# Editing a nanobody against a bacterial HD phosphohydrolase

The starting design was a nanobody that sat across a loop and neighbouring helices of its target, a bacterial HD phosphohydrolase family protein. All structures and binding effects here were computed, so experiments might show something different.

Target sequence: MIPSFDDLWALLGARGHERYTGESVTHLEHALQTADLARRGGAGDALVIAALLHDVGHLIHGMAGTLSAEGIDDRHEAIAAGALERLFGAAVSGPVGLHVMAKRRLCADPRYLRALSDDSRRSLVLQGGPLDAAGCEAYDALAHAQDALRLRRWDDAAKRPAREVPPLQSYRAMAEALLR

Starting nanobody: EVQLVESGGGLVQPGGSLRLSCAASGFTFSKYYMSWVRQAPGKGLEWVATITHKGRYIYYVDSVKGRFTISRDNAKKSLYLQMNSLRAEDTAVYYCARDNRGGGLTPDELEAVHRGQGTLVTVSS

The predicted pose of the binder on its target:
């Protein structure tokens, strides 16, 4: 499935009110908080839009009738990265595609691993666990490796109910300017 | 039941001003972002402005920026739109809308938002 930009944007607006799995926020709340953290963190526009759209794969997956069943790695970052690459190119898609691997990279730090939620720790096992030293070296050499680490940290922090953030449409012009 | 009642519309000359009001009931007003949307004769709905639930962030469509001011009073469960320097192209029915953080980006999304009956603003010499 290859959604248009308008389809993707409408999906966030219409279905983003569904509960984000395992957390106290909706998908749209999570997306907006992640984007706001990126903006406050001094990210360029591409990384802000990557933050906004990083989990859109969950919504695309559900829209296609595929249910996120318990125990299934839904590969949401790969689904999102594919759509985003076609719409925006690698500056947006790269960090999104790597944000799960970035979690594994950060888990090489025991402090980060201890701080993971139970849901994030369980999904980490399904995703292949913390990277070993060779995996960390390989990760660090990837394009967008550092942006994906930044994105992952914002992703972890974007789970605060009722946090007041800029609304979705405040990002529309920024996203349009990045379209291929 | 969610109710939004707009008022303050009328006939005004170009360059004039109007202040629209919206009274909200049936929901916890202070928990929702709120928007104004409008529909010009023969046209689809257009998003105009959005204010976050505590007023920290305010956004406008480019065509009204600098001329319109959105505000809210959570204690009175009221939303306002101060419209200055009105132009003929501002002629429309204006609706108060409860915003789900999307801000009414497309006509279909705007049709889905809960809104009142509207108040007519006519800008004509």

Numbering runs sequentially along each chain, not by an antibody scheme. The nanobody's CDR2 loop cradled target Glu164 with hydrogen bonds from the Thr52 side chain and the backbone of residues 53 to 56. Binder Tyr33, Tyr57 and Tyr59 lay along the adjoining target stretch, Val165 to Pro167, while Arg101 in CDR3 formed a salt bridge with target Glu29. Each step edited the incumbent, the best design so far, and was judged against it.

## His53Arg

His53Arg was predicted to bind far worse and was dropped. The histidine had rested against target Glu164 and hydrogen-bonded to it through the backbone. The variant could not be placed reliably, so a poor fit of the long, charged arginine was only a possibility.

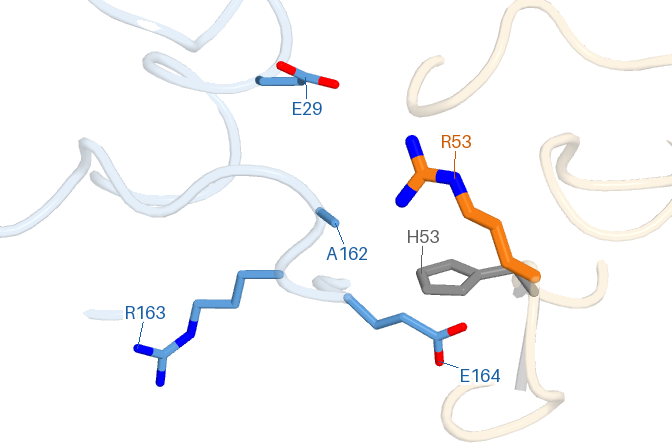
His53Arg near target Glu29 and Ala162 to Glu164, with the old side chain gray, the new one orange and target residues blue. Each close-up shows one of several predicted models, with close polar atoms joined by dashes; some don't hold up in repeat predictions, and the text doesn't count them.

## Thr52Tyr/Tyr57Ile

With Thr52Tyr/Tyr57Ile, the modelled interaction became much weaker, and the starting design stayed. Binder Thr52 had hydrogen-bonded to target Glu164, and Tyr57 to target Arg40. No dependable binding arrangement emerged, and this step could not apportion the blame.

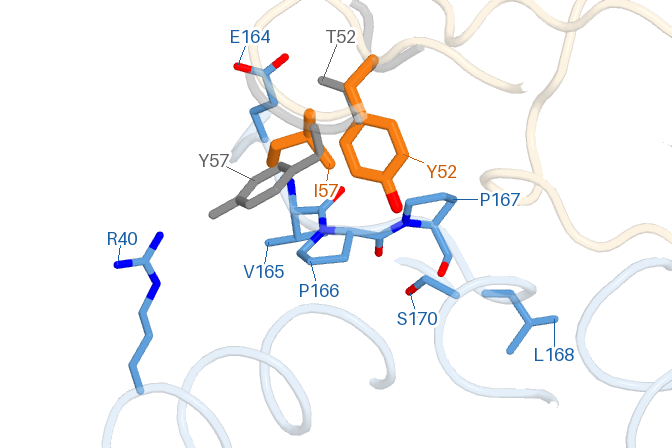
Thr52Tyr/Tyr57Ile laid onto the earlier pose, near target Arg40 and Glu164 to Leu168.

## Pro107Asp

Pro107Asp left predicted binding about the same and was not kept. Neither residue made lasting contact with the target, which probably explained the indifference. Nearby, binder Leu105 traded its packing against target Gln169 for a backbone hydrogen bond.

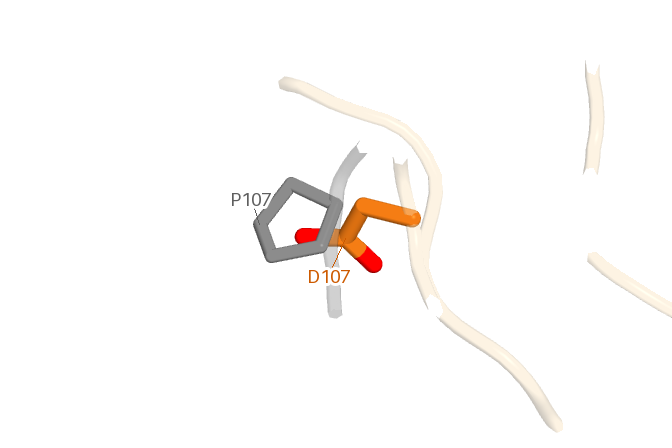
Pro107Asp, with no target residue close enough to be drawn.

## Arg56Thr/Gly103Glu

Arg56Thr/Gly103Glu was expected to be a far weaker binder and was set aside. Binder Arg56 had helped enclose target Glu164, despite lying near the like-charged target Arg40, while Gly103 had grazed target Gln169. The variant's placement was uncertain, leaving the cause unresolved.

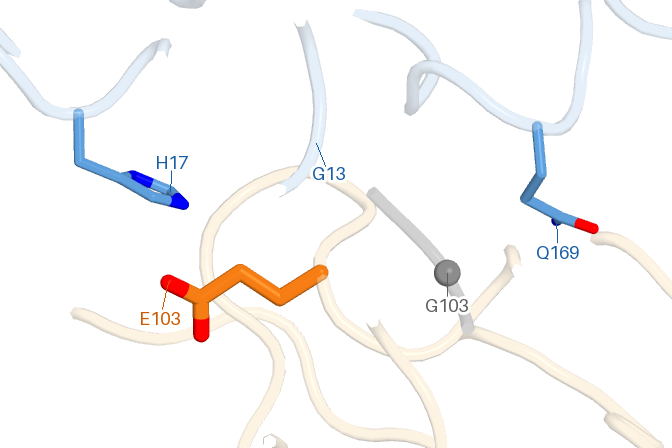
Gly103Glu laid onto the earlier pose, near target Gly13, His17 and Gln169.

## Thr52Ile

Thr52Ile alone weakened the modelled interaction sharply and was rejected. Isoleucine branches like threonine but is larger and lacks the hydroxyl that had bonded to target Glu164. Although the variant found no reliable seat, the result suggested a need for a small, polar side chain here.

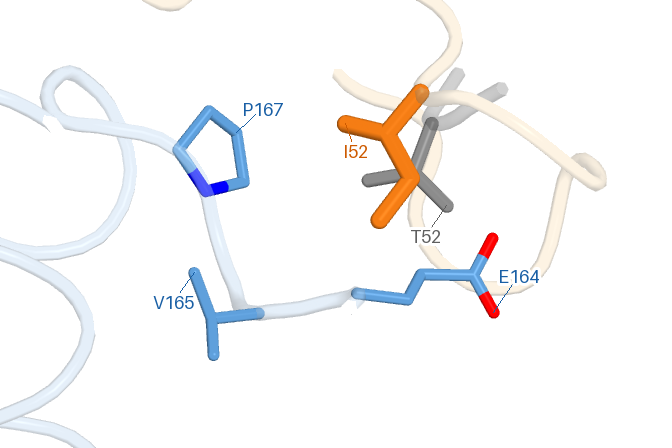
Thr52Ile beside target Glu164, Val165 and Pro167.

## Glu109Thr

Glu109Thr was predicted to bind better and became the incumbent. The glutamate had only skimmed target Trp9, Ala10 and Gly13, whereas threonine settled against Ala14. Binder Asp108 now met target Ala10, and Asn100 and Gly103 hydrogen-bonded to the target backbone at Gly13 and Leu168 respectively, although Leu105 left target Gln169. A shorter, uncharged side chain plausibly suited this helix face of small residues.

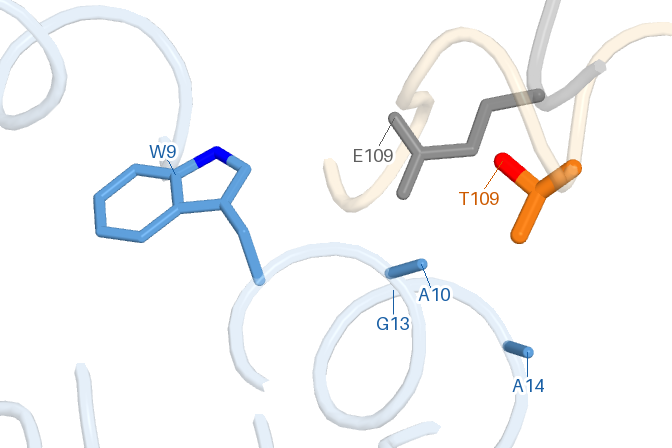
Glu109Thr beside target Trp9, Ala10, Gly13 and Ala14.

## Gly103Pro

The modelled interaction got weaker with Gly103Pro, so glycine stayed. Its backbone hydrogen bond with target Leu168 gave way to a faint contact with Gln169. Binder Arg101 bonded to Leu168 instead, but CDR3 lost contacts with target Trp9, Ala10 and Gly13. Proline's rigid ring may have reshaped the loop.

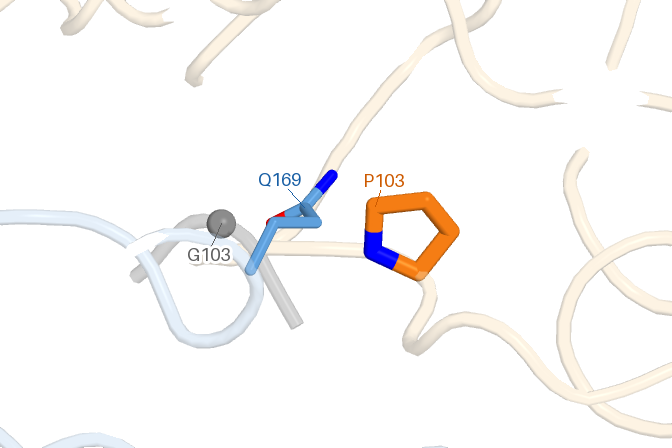
Gly103Pro near target Gln169, with the old binder laid onto the new pose.

## Thr52Ser

Thr52Ser was expected to be a stronger binder and was carried forward with Glu109Thr. Serine preserved both the hydrogen bond and the close contact with target Glu164, while binder Gly103 lost its bond to target Leu168. The contacts did not explain the gain; perhaps the hydroxyl fitted more easily without threonine's methyl group.

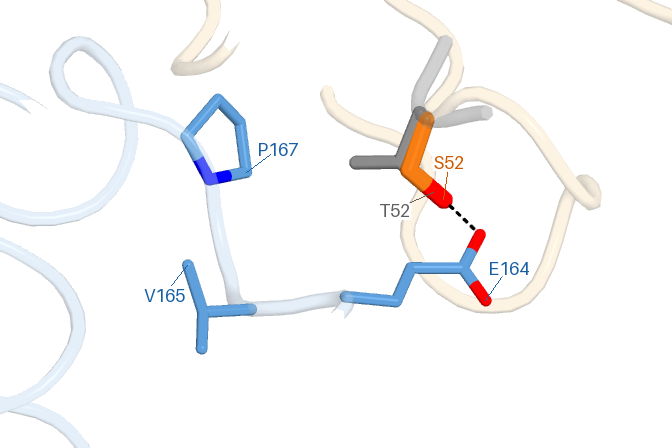
Thr52Ser beside target Glu164, Val165 and Pro167.

## Gly103Leu

Gly103Leu was predicted to bind much worse and was discarded. Glycine had brushed target Pro167 and Leu168. Leucine reached target Leu28, but binder Thr109 came away from target Ala14, suggesting that the added bulk unseated another part of CDR3.

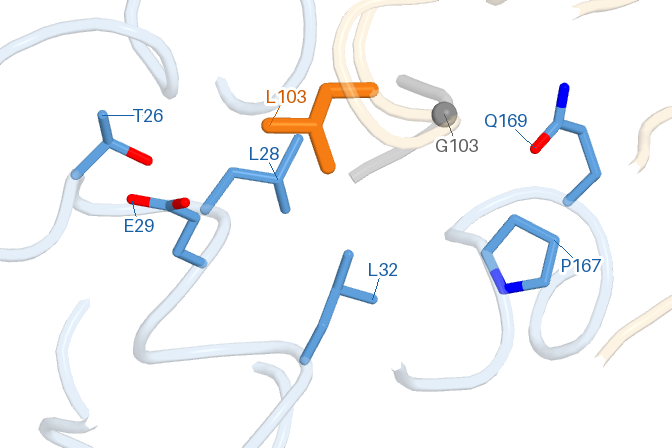
Gly103Leu among target residues including Leu28, Glu29, Leu32 and Pro167.

## Gly55His

Gly55His made the modelled interaction weaker, and the incumbent stood. The backbone hydrogen bond to target Glu164 survived, and binder Gly103 even regained its bond with target Leu168, so the contacts offered no explanation. This turn may favor a backbone shape that glycine adopts more easily.

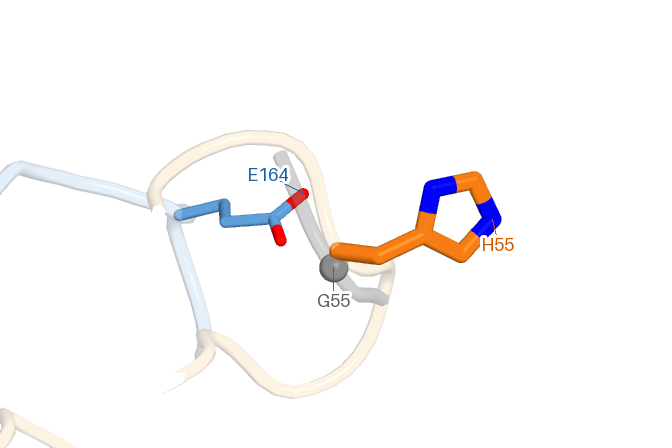
Gly55His beside target Glu164.

## Tyr59Thr/Asp108Glu

With Tyr59Thr/Asp108Glu, the modelled interaction got stronger, and both edits joined the incumbent. Threonine kept the tyrosine's contacts with target Gln169 and Ser170 and added Pro167, while glutamate lay against target Ala10 as aspartate had. Binder Gly103 recovered its bond with target Leu168, and Arg101 stopped leaning on target Glu29. A closer fit around Pro167 was plausible, but neither edit could be credited alone.

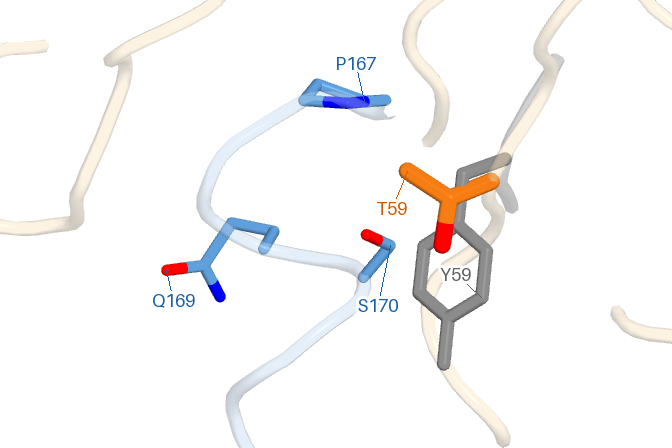
Tyr59Thr beside target Pro167, Gln169 and Ser170.

## Lys54Ser/Asn100His

Predicted binding was essentially unchanged by Lys54Ser/Asn100His, which was not adopted. Serine added a side-chain hydrogen bond to target Glu164, and histidine met target His17 and Leu28, where asparagine had grazed Gly13. Binder His53 gained a backbone bond to Glu164, but Gly55 and Arg56 lost theirs, so gains and losses may have cancelled.

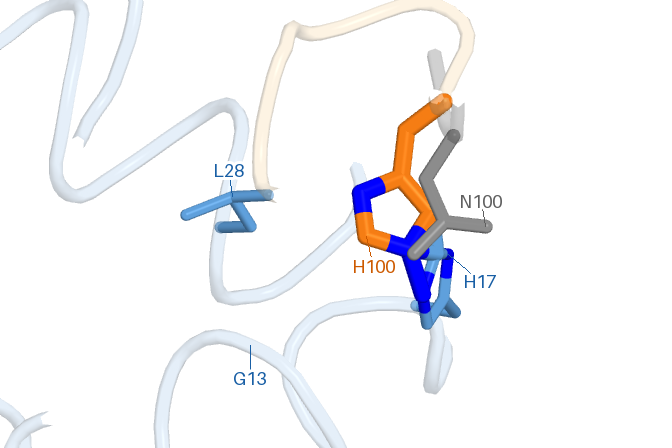
Asn100His beside target Gly13, His17 and Leu28.

## Tyr57Asp

Tyr57Asp was expected to be a much weaker binder and went no further. The tyrosine had hydrogen-bonded to target Arg40 and covered Glu164, Val165 and Pro166. The variant had no trustworthy placement. Aspartate could in principle pair with Arg40, but it probably gave up too much surface and brought negative charge near Glu164.

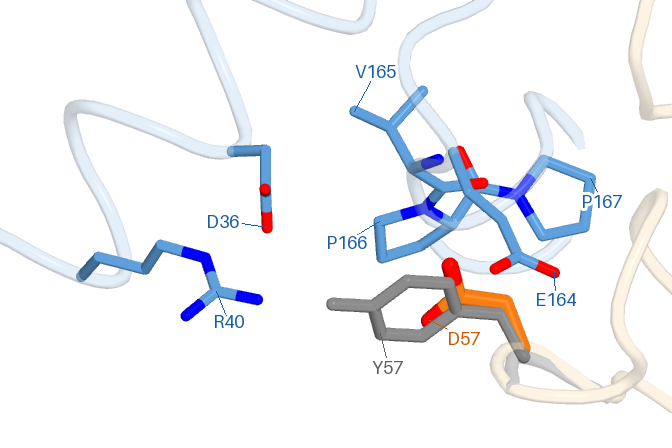
Tyr57Asp laid onto the earlier pose, near target Asp36, Arg40 and Glu164 to Pro167.

## Tyr33Gln/Gly102Tyr

Tyr33Gln/Gly102Tyr greatly weakened the modelled interaction, and neither edit was kept. Glutamine still touched target Pro167 but lost the tyrosine's hydrogen bond to the Val165 backbone. The new Tyr102 reached target Glu29, while neighbouring Gly103 lost its bond with target Leu168. Either loss could have mattered.

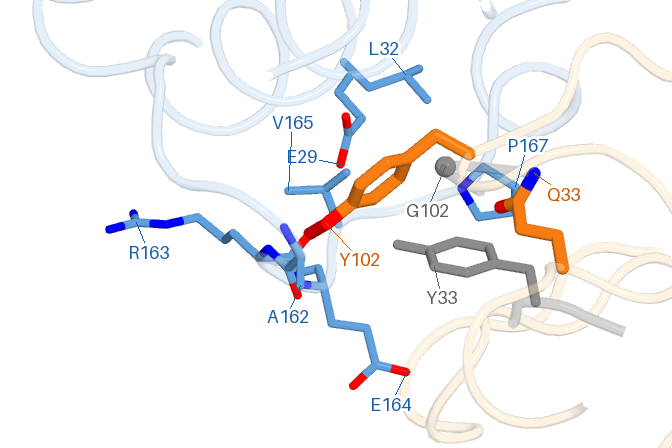
Tyr33Gln/Gly102Tyr among target residues including Glu29, Leu32, Val165 and Pro167.

## His53Phe/Gly103Phe

His53Phe/Gly103Phe was predicted to bind worse, leaving the incumbent in place. Phe53 contacted target Ala162 and made a backbone bond to Glu164, but lacked the histidine's hydrogen bond to the Ala162 backbone. Phe103 exchanged the bond with target Leu168 for glancing contacts. The rings apparently did not repay these losses, though their effects could not be separated.

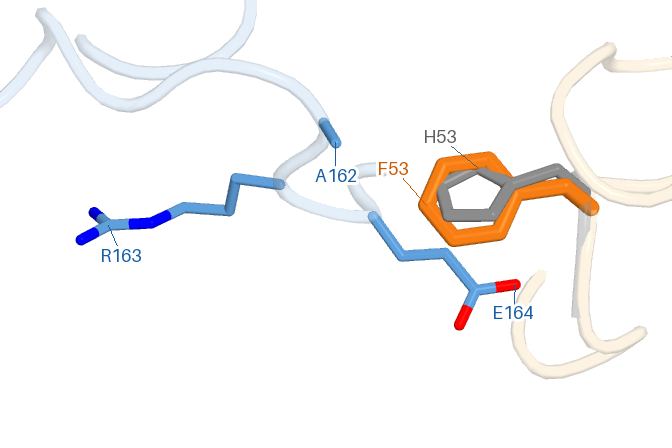
His53Phe beside target Ala162, Arg163 and Glu164.

## Gly103Leu in a different background

Gly103Leu, now alongside Thr59 and Glu108, was expected to be a weaker binder and was again dropped. This time leucine lay against target Glu29 and Leu32, and the backbone bond with Leu168 disappeared. The penalty was less severe than before, but extra side-chain contact again seemed a poor trade for glycine's compactness and flexibility.

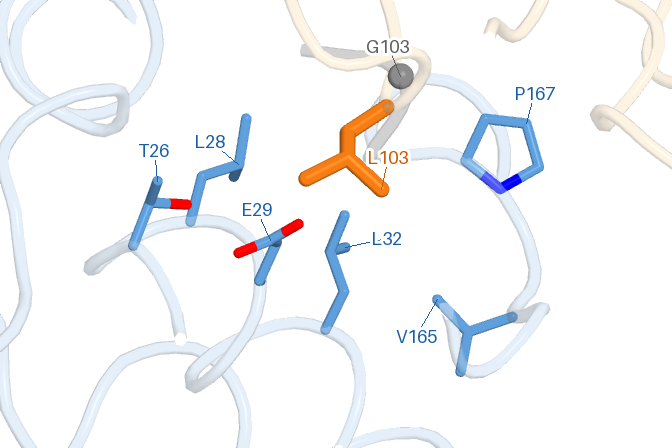
Gly103Leu among target residues including Leu28, Glu29, Leu32 and Val165.

## Lys54His

Lys54His made little difference to predicted binding, and lysine was retained. Histidine kept the backbone hydrogen bond to target Glu164 without the lysine's packing, and binder His53 gained a backbone bond to that glutamate. The main chain appeared to matter more here than the side chain.

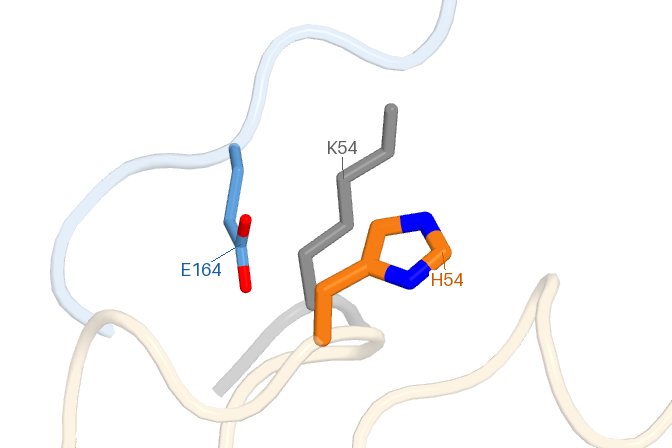
Lys54His beside target Glu164.

## Thr52Ser/Tyr59Thr/Asp108Glu/Glu109Thr

The best design overall carried Thr52Ser/Tyr59Thr/Asp108Glu/Glu109Thr. It was predicted to bind far better than the start, and its interface was modelled with confidence.

Final nanobody: EVQLVESGGGLVQPGGSLRLSCAASGFTFSKYYMSWVRQAPGKGLEWVATISHKGRYITYVDSVKGRFTISRDNAKKSLYLQMNSLRAEDTAVYYCARDNRGGGLTPETLEAVHRGQGTLVTVSS

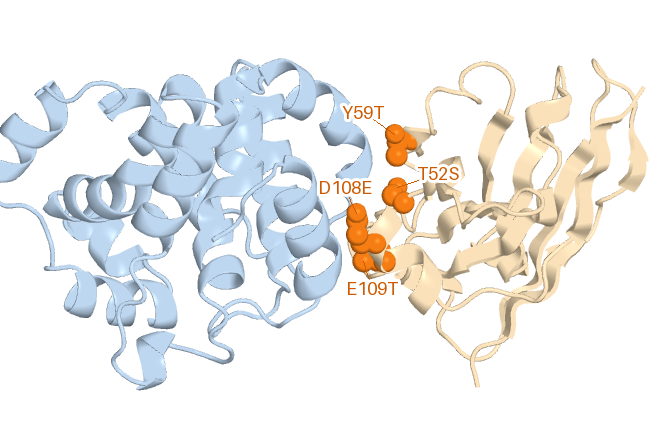
The whole final complex, with the target pale blue, the binder pale orange and side chains that differ from the start as orange spheres.

## What this target wanted from a binder

The predictions favored a CDR2 that cupped target Glu164, with a small hydroxyl side chain at binder position 52, serine over threonine, histidine at 53 and glycine at 55. Position 54 was more forgiving. They also favored keeping tyrosine at 57 and probably at 33, each combining a ring against the target loop with a hydrogen bond.

In CDR3, the predictions favored glycine at 103, near the backbone of target Leu168, and a short, uncharged threonine at 109 against target Gly13 and Ala14. Binder Thr59 and Glu108 were supported only as a pair. The edits to avoid were those that removed the hydroxyl or added bulk at 52, put arginine at 53, took away the ring at 57, or replaced the glycines at 55 and 103, even when a larger side chain found new contacts.